On the target, a phenylalanine lay in a strand of the binding site, flanked by a threonine and an alanine, and offered a broad aromatic face to any binder. Around it were more strand residues, several of them small and polar, and a loop rich in proline. The target was the ubiquitin 3 binding protein But2 C-terminal domain-containing protein from the fungus Sphaerobolus stellatus, and the sequence used may be one domain of it. The binder was a helical minibinder of 71 residues. Structures and changes in binding alike were computed with a structure prediction model; nothing was measured at the bench.

Target sequence: MHFQLSTILSLSILAVSTMASPQFLPGPGVTLSFADGTTEHFPFDTCIPSAEDGLGSTVTFATFSEAVICTLFNQADCDGTVSVPVPFPPIVPVPNPFVAGFIVNSATCSSV
Starting binder sequence: SNKIYIKYYKQGIEELNLPEQTKEDLIKLIEKILEEGLTIEEIIEEYRKILEKAGDMELFEKIKKNIEALQ

Predicted complex (target, then binder):
């Protein structure tokens, strides 16, 4: 084992901070991977707009630069019926994050 | 707590067409990441090992691209 792993393990005392220090070029927010293979990045505290077939069926993965709480909406423009708040961890790609008991057409996510 | 994150991660995994053992491996990986903290490179390598064993390198490349988009 290399000595550099010991330096990384010293950060285990601050394990939360190792998950919180990614290097983003588009800045803090949510990166969505869509079923068609494209990706899009959205800042926190903005309305993530509907995809043509809805977010629940078109978003396959999401990654979040920080831990978040998201609200999911059944209409475009963050309107209509809302989910209970849904928490997601930072960094780890979350499969199918926008599946709810209704068709999700928009979402907002805020850092916690 | 980490348990609530794992709950919603499992819900999303149900929509993937993967062997049950692979889904279990992915759940164990998120538990490890949340409990121990791994570097981005370590996270990508762990996904590679799991999905290469499952024979789904197309999914691995999508996941890698998604993680790299945050950097």
């Amino acid at each position: 084992m290399h000595f550099q792993l010991s330096t990384i393990l010293s950060l285990s005392i601050l394990a939360v901070s190792t998950m919180a220090s990614p290097q983003f070029l588009p800045g803090p927010g949510v990166t969505l991977s869509f079923a068609d293979g494209t990706t899009e990045h959205f800042p926190f505290d903005t309305c993530i707009p509907s995809a043509e077939d809805g977010l629940g069926s078109t978003v396959t993965f999401a990654t979040f630069s920080e831990a978040v709480i998201c609200t999911l909406f059944n209409q475009a423009d963050c309107d209509g019926t809302v989910s209970v708040p849904v928490p997601f961890p930072p960094i780890v790609p979350v499969p199918n994050p926008f599946v709810a008991g209704f068709i999700v057409n928009s979402a907002t996510c805020s850092s916690v | 707590s980490n348990k609530i994150y794992i709950k919603y991660y499992k819900q999303g995994i149900e929509e993937l067409n993967l062997p049950e053992q692979t889904k279990e491996d992915l759940i164990k990986l998120i538990e490890k990441i949340l409990e121990e903290g791994l570097t981005i490179e370590e996270i990508i390598e762990e996904y590679r090992k799991i999905l290469e064993k499952a024979g789904d390198m197309e999914l691995f490349e999508k996941i890698k691209k998604n993680i790299e988009a945050l950097q």

That phenylalanine was target Phe61. In the starting design, binder Leu59 and Ile63, both on helix 4, lay against it. Helix 1 of the binder ran along target Val86 to Pro89 and reached Pro95 and Asn96, while helix 2 met target Val92. The starting design served as the first parent.

The first mutant carried one replacement, p.Leu59Phe, on helix 4. The predicted effect was negative, and the parent was kept. Leu59 had packed against target Phe61; with phenylalanine there, the model no longer placed the binder with confidence. The larger aromatic ring may have been too bulky for the space leucine had filled.

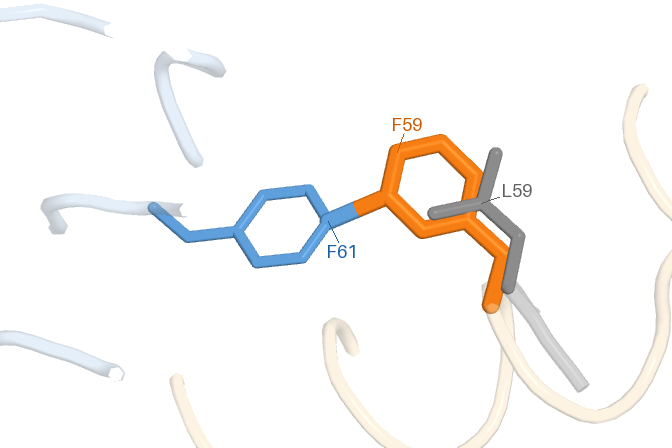
p.Leu59Phe in close-up, with the old side chain gray, the new one orange and target Phe61 blue. Dashes in these pictures mark polar contacts in a single prediction; the text follows the consensus of the predictions, so the two can differ.

The next mutant combined p.Tyr5Trp and p.Gly12Gln, both on helix 1. Predicted affinity decreased sharply, and the parent stayed in place. Tyr5 had packed on target Pro87, Phe88 and Pro89, and the backbone of Gly12 had hydrogen-bonded to target Asn96. Neither contact could be read with confidence in the mutant. Both replacements added bulk, a possible cause, but the pair did not show which one mattered.

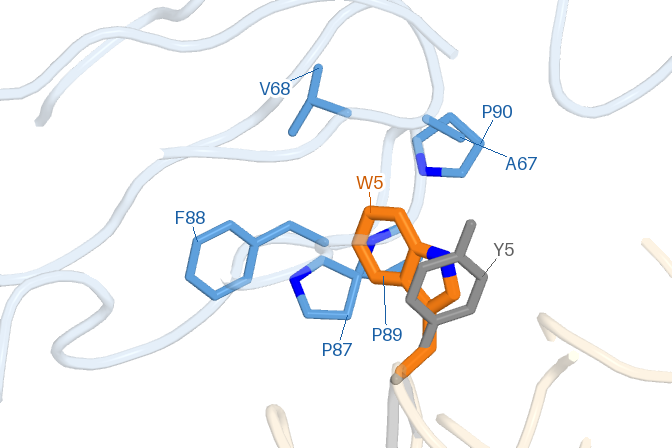
p.Tyr5Trp laid onto the pose of the earlier design, near target Pro87, Phe88 and Pro89.

On helix 2, a mutant carried p.Leu34Tyr alone. The predicted effect was strongly negative, so the parent was unchanged. Leu34 had only grazed target Pro89, yet tyrosine at this position left the model without a dependable binding pose. Tyrosine is larger and carries a hydroxyl, and this spot may have had no room for it.

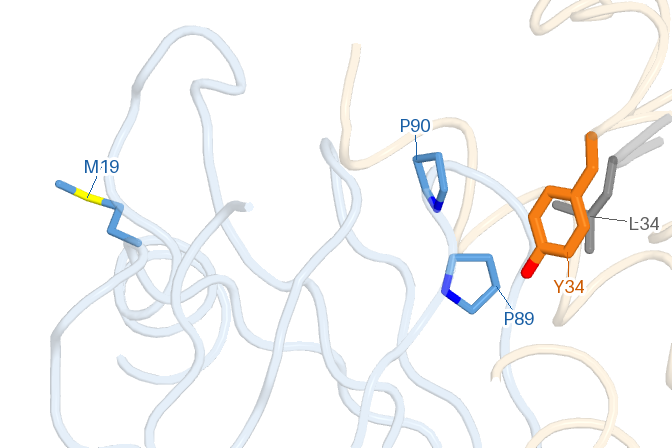
p.Leu34Tyr in close-up, with target Met19, Pro89 and Pro90.

Another mutant paired p.Ile43Leu on helix 3 with p.Ile67Gly on helix 4. Predicted affinity fell by a large margin, and the parent was retained. Ile43 had made slight contact with target Ile91, while Ile67 had packed on target Pro93. No trustworthy arrangement replaced them. Glycine has no side chain to cover a proline and tends to loosen a helix, which may have contributed, though the two replacements were not separated.

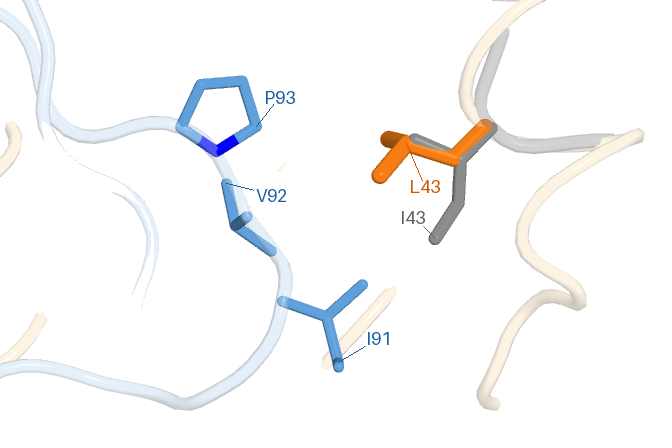
p.Ile43Leu laid onto the pose of the earlier design, with target Ile91, Val92 and Pro93.

A further mutant held p.Tyr5His on helix 1 and p.Ile43Val on helix 3. The predicted effect was again strongly negative; the parent did not change. Tyr5 had covered target Pro87, Phe88 and Pro89, and Ile43 had touched Ile91 lightly. The model gave no reliable placement for either new residue. Histidine is more polar than tyrosine and may have suited this greasy patch less well, but valine's share remained unknown.

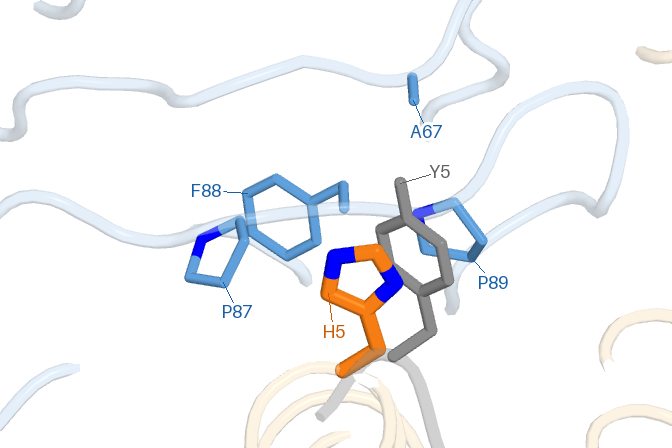
p.Tyr5His in close-up, with target Ala67, Pro87, Phe88 and Pro89.

The following mutant joined p.Gly12Ser on helix 1 to p.Asn66Ser on helix 4. Predicted affinity decreased, and the parent was kept. Gly12 had offered its backbone to target Asn96. Asn66 had hydrogen-bonded to target Ser33 and Thr63 and had packed on Thr63. These contacts were not confidently recovered. Serine is shorter than asparagine and may have reached the strands less well, although p.Gly12Ser could equally have been at fault.

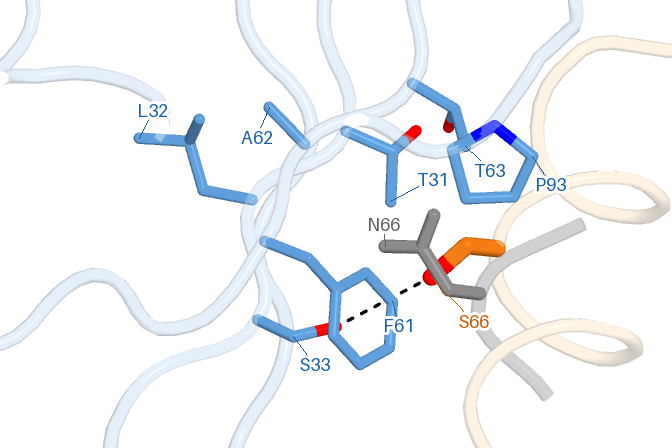
p.Asn66Ser in close-up, with target Ser33, Phe61 and Thr63 among the residues drawn.

Next came a mutant with p.Tyr8Thr on helix 1 and p.Leu34His on helix 2. The predicted effect was negative and large, leaving the parent as it was. Tyr8 had packed on target Val86 and Pro87, and Leu34 had brushed Pro89. In the mutant the binding pose was uncertain. Threonine is much smaller than tyrosine and would be expected to cover less of the valine and proline, but the histidine was a second suspect.

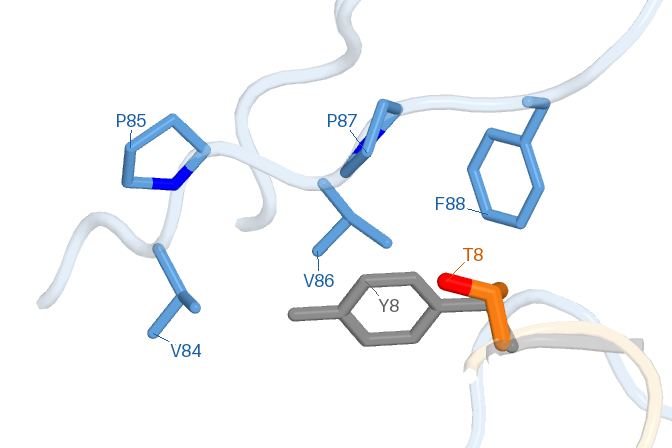
p.Tyr8Thr in close-up, with target Val86 and Pro87 among the residues drawn.

One mutant combined p.Ile13Leu on helix 1 with p.Asn66Leu on helix 4. Predicted affinity increased, and this mutant became the parent. Residue 13 went from grazing target Pro95 to packing on it. Asn66 gave up its hydrogen bonds to Ser33 and Thr63, while Leu66 packed on target Ser33, Phe61 and Pro93. Binder Ile40 also came to rest on Ile91. Greater nonpolar contact may explain the gain, which belonged to the pair and not to either replacement alone.

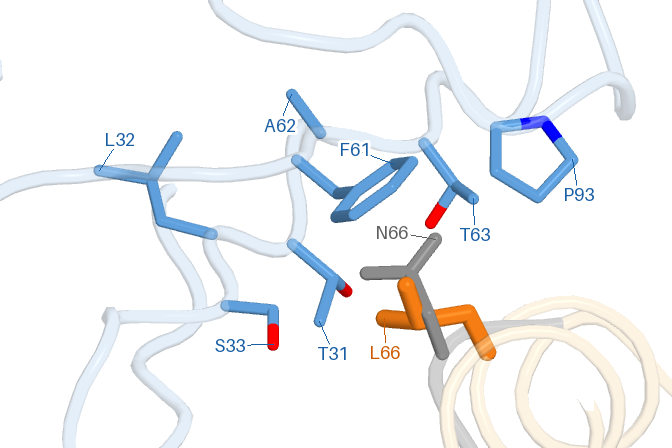
p.Asn66Leu in close-up, with target Ser33, Phe61 and Pro93 among the residues drawn.

On the new parent, a mutant carried p.Leu16Glu alone, in the loop after helix 1. The predicted effect was positive and large, and the mutant was carried forward as the parent. Leu16 had packed on target Pro95. Glu16 kept that contact and added a hydrogen bond to target Asn96, while Ile40 lost its hold on Ile91. A charged, polar side chain probably suited the neighboring asparagine better than leucine did.

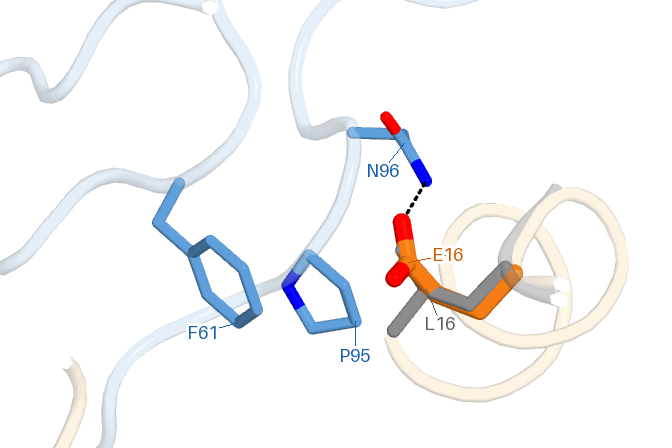
p.Leu16Glu, with the old binder laid onto the new pose, near target Phe61, Pro95 and Asn96.

The next mutant brought together p.Ile43Met on helix 3 and p.Lys62Gln on helix 4. Predicted affinity rose again, and the mutant replaced its parent. Met43 packed on target Ile91, which isoleucine had barely reached. Lys62 had lain against Phe61; Gln62 instead hydrogen-bonded to target Ser33, Thr60 and the backbone of Phe34. Glu16 gained contact with Phe61, and Leu66 exchanged Pro93 for Thr31. Glutamine's neutral, polar amide plausibly suited this polar strand edge, though methionine may have shared in the gain.

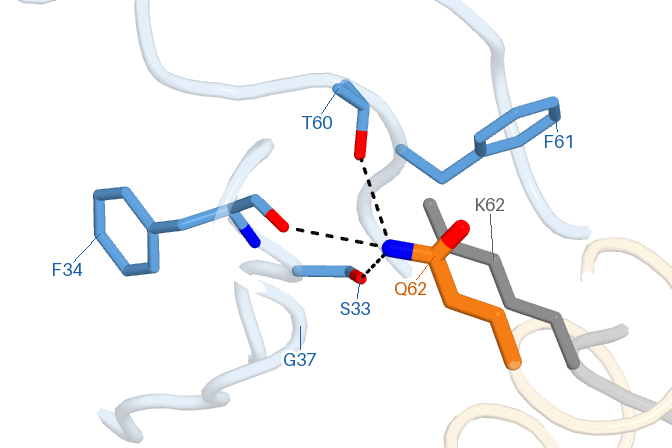
p.Lys62Gln in close-up, with target Ser33, Phe34, Gly37, Thr60 and Phe61.

A mutant of this parent held p.Tyr8Asp on helix 1 and p.Met43Tyr on helix 3. The predicted effect was strongly negative, and the parent stood. Tyr8 had packed on target Val86 and Pro87, and Met43 on Ile91; the model could not settle either replacement. Aspartate would put a negative charge beside nonpolar residues, a likely penalty, but the bulkier tyrosine may also have done harm.

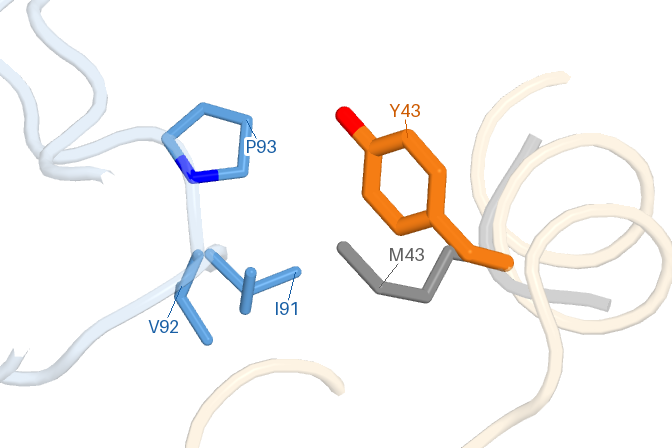
p.Met43Tyr laid onto the pose of the earlier design, with target Ile91, Val92 and Pro93.

On helix 1, a mutant carried p.Ile6Thr alone. Predicted affinity decreased, and the parent was kept. Neither isoleucine nor threonine made steady contact with the target. The only recorded change was that binder Leu70 no longer packed on Ser65, too little to explain the result. Losing a nonpolar side chain might have weakened the binder's own packing, but the contacts did not test that.

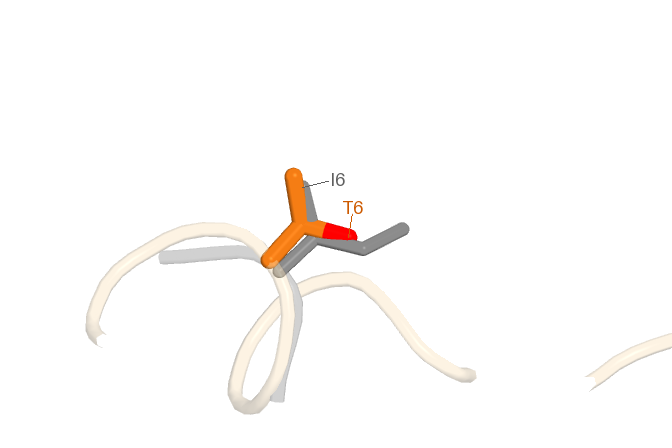
p.Ile6Thr, with the old binder laid onto the new pose and no target residue close enough to be drawn.

Another mutant paired p.Glu15Arg on helix 1 with p.Leu66Ile on helix 4. Predicted affinity was essentially unchanged, and the parent remained. Glu15 had packed on target Asn96; Arg15 did so too and added Val99. Ile66 kept leucine's contacts with Thr31, Ser33, Phe61, Ala62 and Thr63, and also met Leu32 and Pro93. Elsewhere, Lys65 gained a hydrogen bond to the backbone of Gly37, while Glu16 left Phe61 and Leu70 left Ser65. These gains and losses may have offset one another.

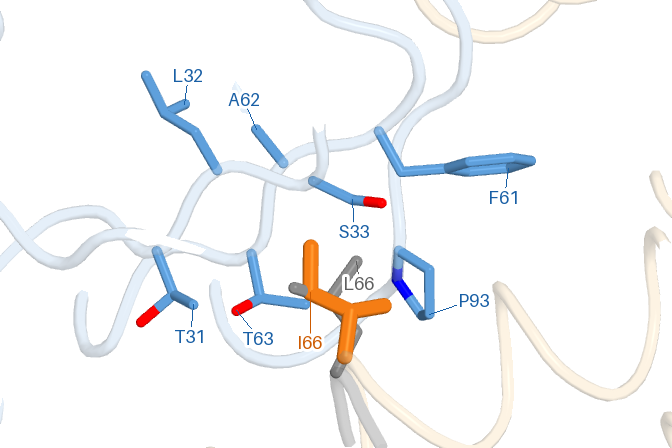
p.Leu66Ile in close-up, with target Ser33, Phe61 and Thr63 among the residues drawn.

A mutant with p.Glu15Gln on helix 1 and p.Tyr47His on helix 3 followed. The predicted effect was neutral, so the parent was not replaced. Gln15 still packed on target Asn96, and His47 still packed on Pro93, as tyrosine had. Gln62 lost its hydrogen bond to Ser33, Glu16 its contact with Phe61, and Leu70 its contact with Ser65. The preserved contacts at both changed positions fit a result so close to the parent's.

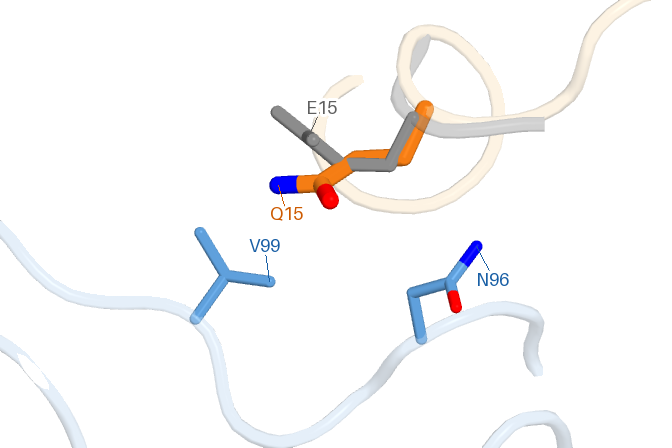
p.Glu15Gln in close-up, with target Asn96 and Val99.

The next mutant combined p.Tyr8Leu on helix 1 and p.Leu66Phe on helix 4. Predicted affinity dropped steeply; the parent was unchanged. Tyr8 had packed on target Val86 and Pro87, and Leu66 on Thr31, Ser33, Phe61, Ala62 and Thr63. The mutant gave no pose that could be relied on. Leucine lacks tyrosine's ring, and phenylalanine may have been too large for its site, but the cause could not be assigned.

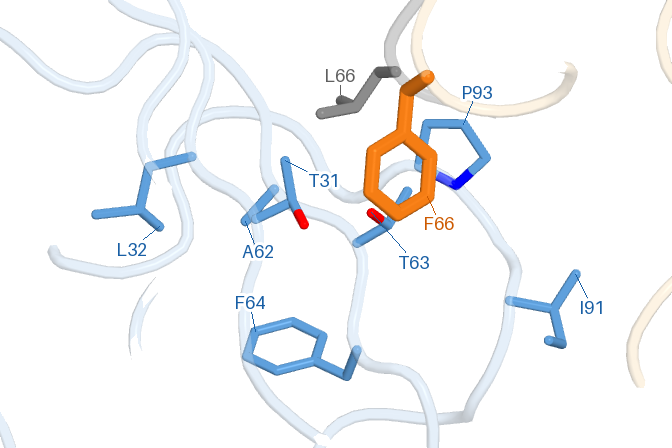
p.Leu66Phe laid onto the pose of the earlier design, with target Thr31, Ala62 and Thr63 among the residues drawn.

A mutant with p.Tyr9Arg on helix 1 and p.Ile33Val on helix 2 came next. The predicted effect was strongly negative, and the parent was retained. Tyr9 had packed on target Val94 and Pro95, and Ile33 on Val92. Neither contact was confidently kept. Arginine's charge may have fitted poorly against valine and proline, while the milder trim to valine could not be cleared.

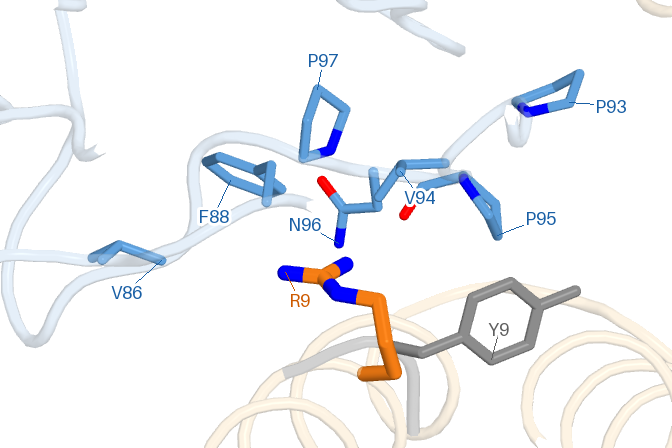
p.Tyr9Arg in close-up, with target Val94, Pro95 and Asn96 among the residues drawn.

The overall best was therefore the mutant that had introduced Met43 and Gln62. It also carried Leu13, Glu16 and Leu66, and its predicted affinity was far above that of the starting design.

Final binder sequence: SNKIYIKYYKQGLEEENLPEQTKEDLIKLIEKILEEGLTIEEMIEEYRKILEKAGDMELFEQIKKLIEALQ

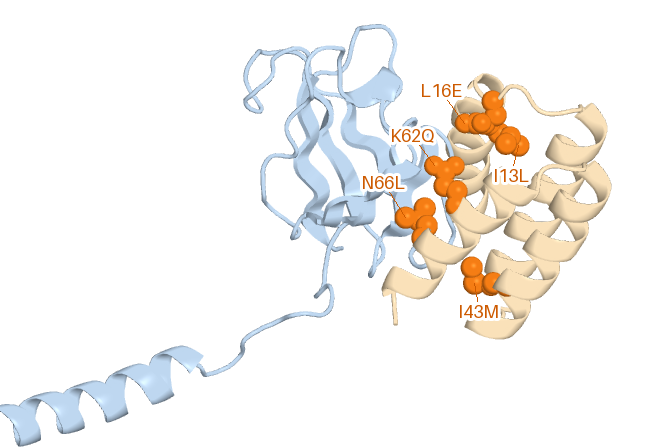
The whole final complex, with the target pale blue, the binder pale orange and the side chains that differ from the start shown as orange spheres.

Taken together, the predictions favored a binder that met this target's prolines and valines with nonpolar and aromatic side chains, and its polar spots with a few well-placed polar ones. On helix 1, Tyr5, Tyr8 and Tyr9 covered target Val86 to Pro89 and Val94 to Pro95. Every mutant that changed one of them fared far worse, though always with a second replacement present, so keeping all three was the cautious choice. Gly12 also looked worth keeping, with the same doubt.

Near target Phe61, Leu59 was favored over phenylalanine in a direct test. Position 66 seemed to want a medium-sized aliphatic side chain: leucine came in with a gain and isoleucine held level, whereas serine and phenylalanine appeared in mutants that lost ground, all in pairs. Leu34 did not tolerate tyrosine, and histidine there accompanied another large loss. At position 43, methionine was the only replacement found in an improved mutant; leucine, valine and tyrosine all came with losses, but never alone.

The clearest polar lesson was Glu16, a gain on its own, beside target Asn96. Gln62 was a promising partner for Ser33, Thr60 and the backbone of Phe34, with its credit shared. Position 15 accepted glutamate, glutamine or arginine, and position 47 tyrosine or histidine, with little predicted change. What the predictions advised against was extra bulk at positions 34 and 59 and, less certainly, charge or lost size where the tyrosines of helix 1 met the target. Ile6 deserved care too, even without touching the target.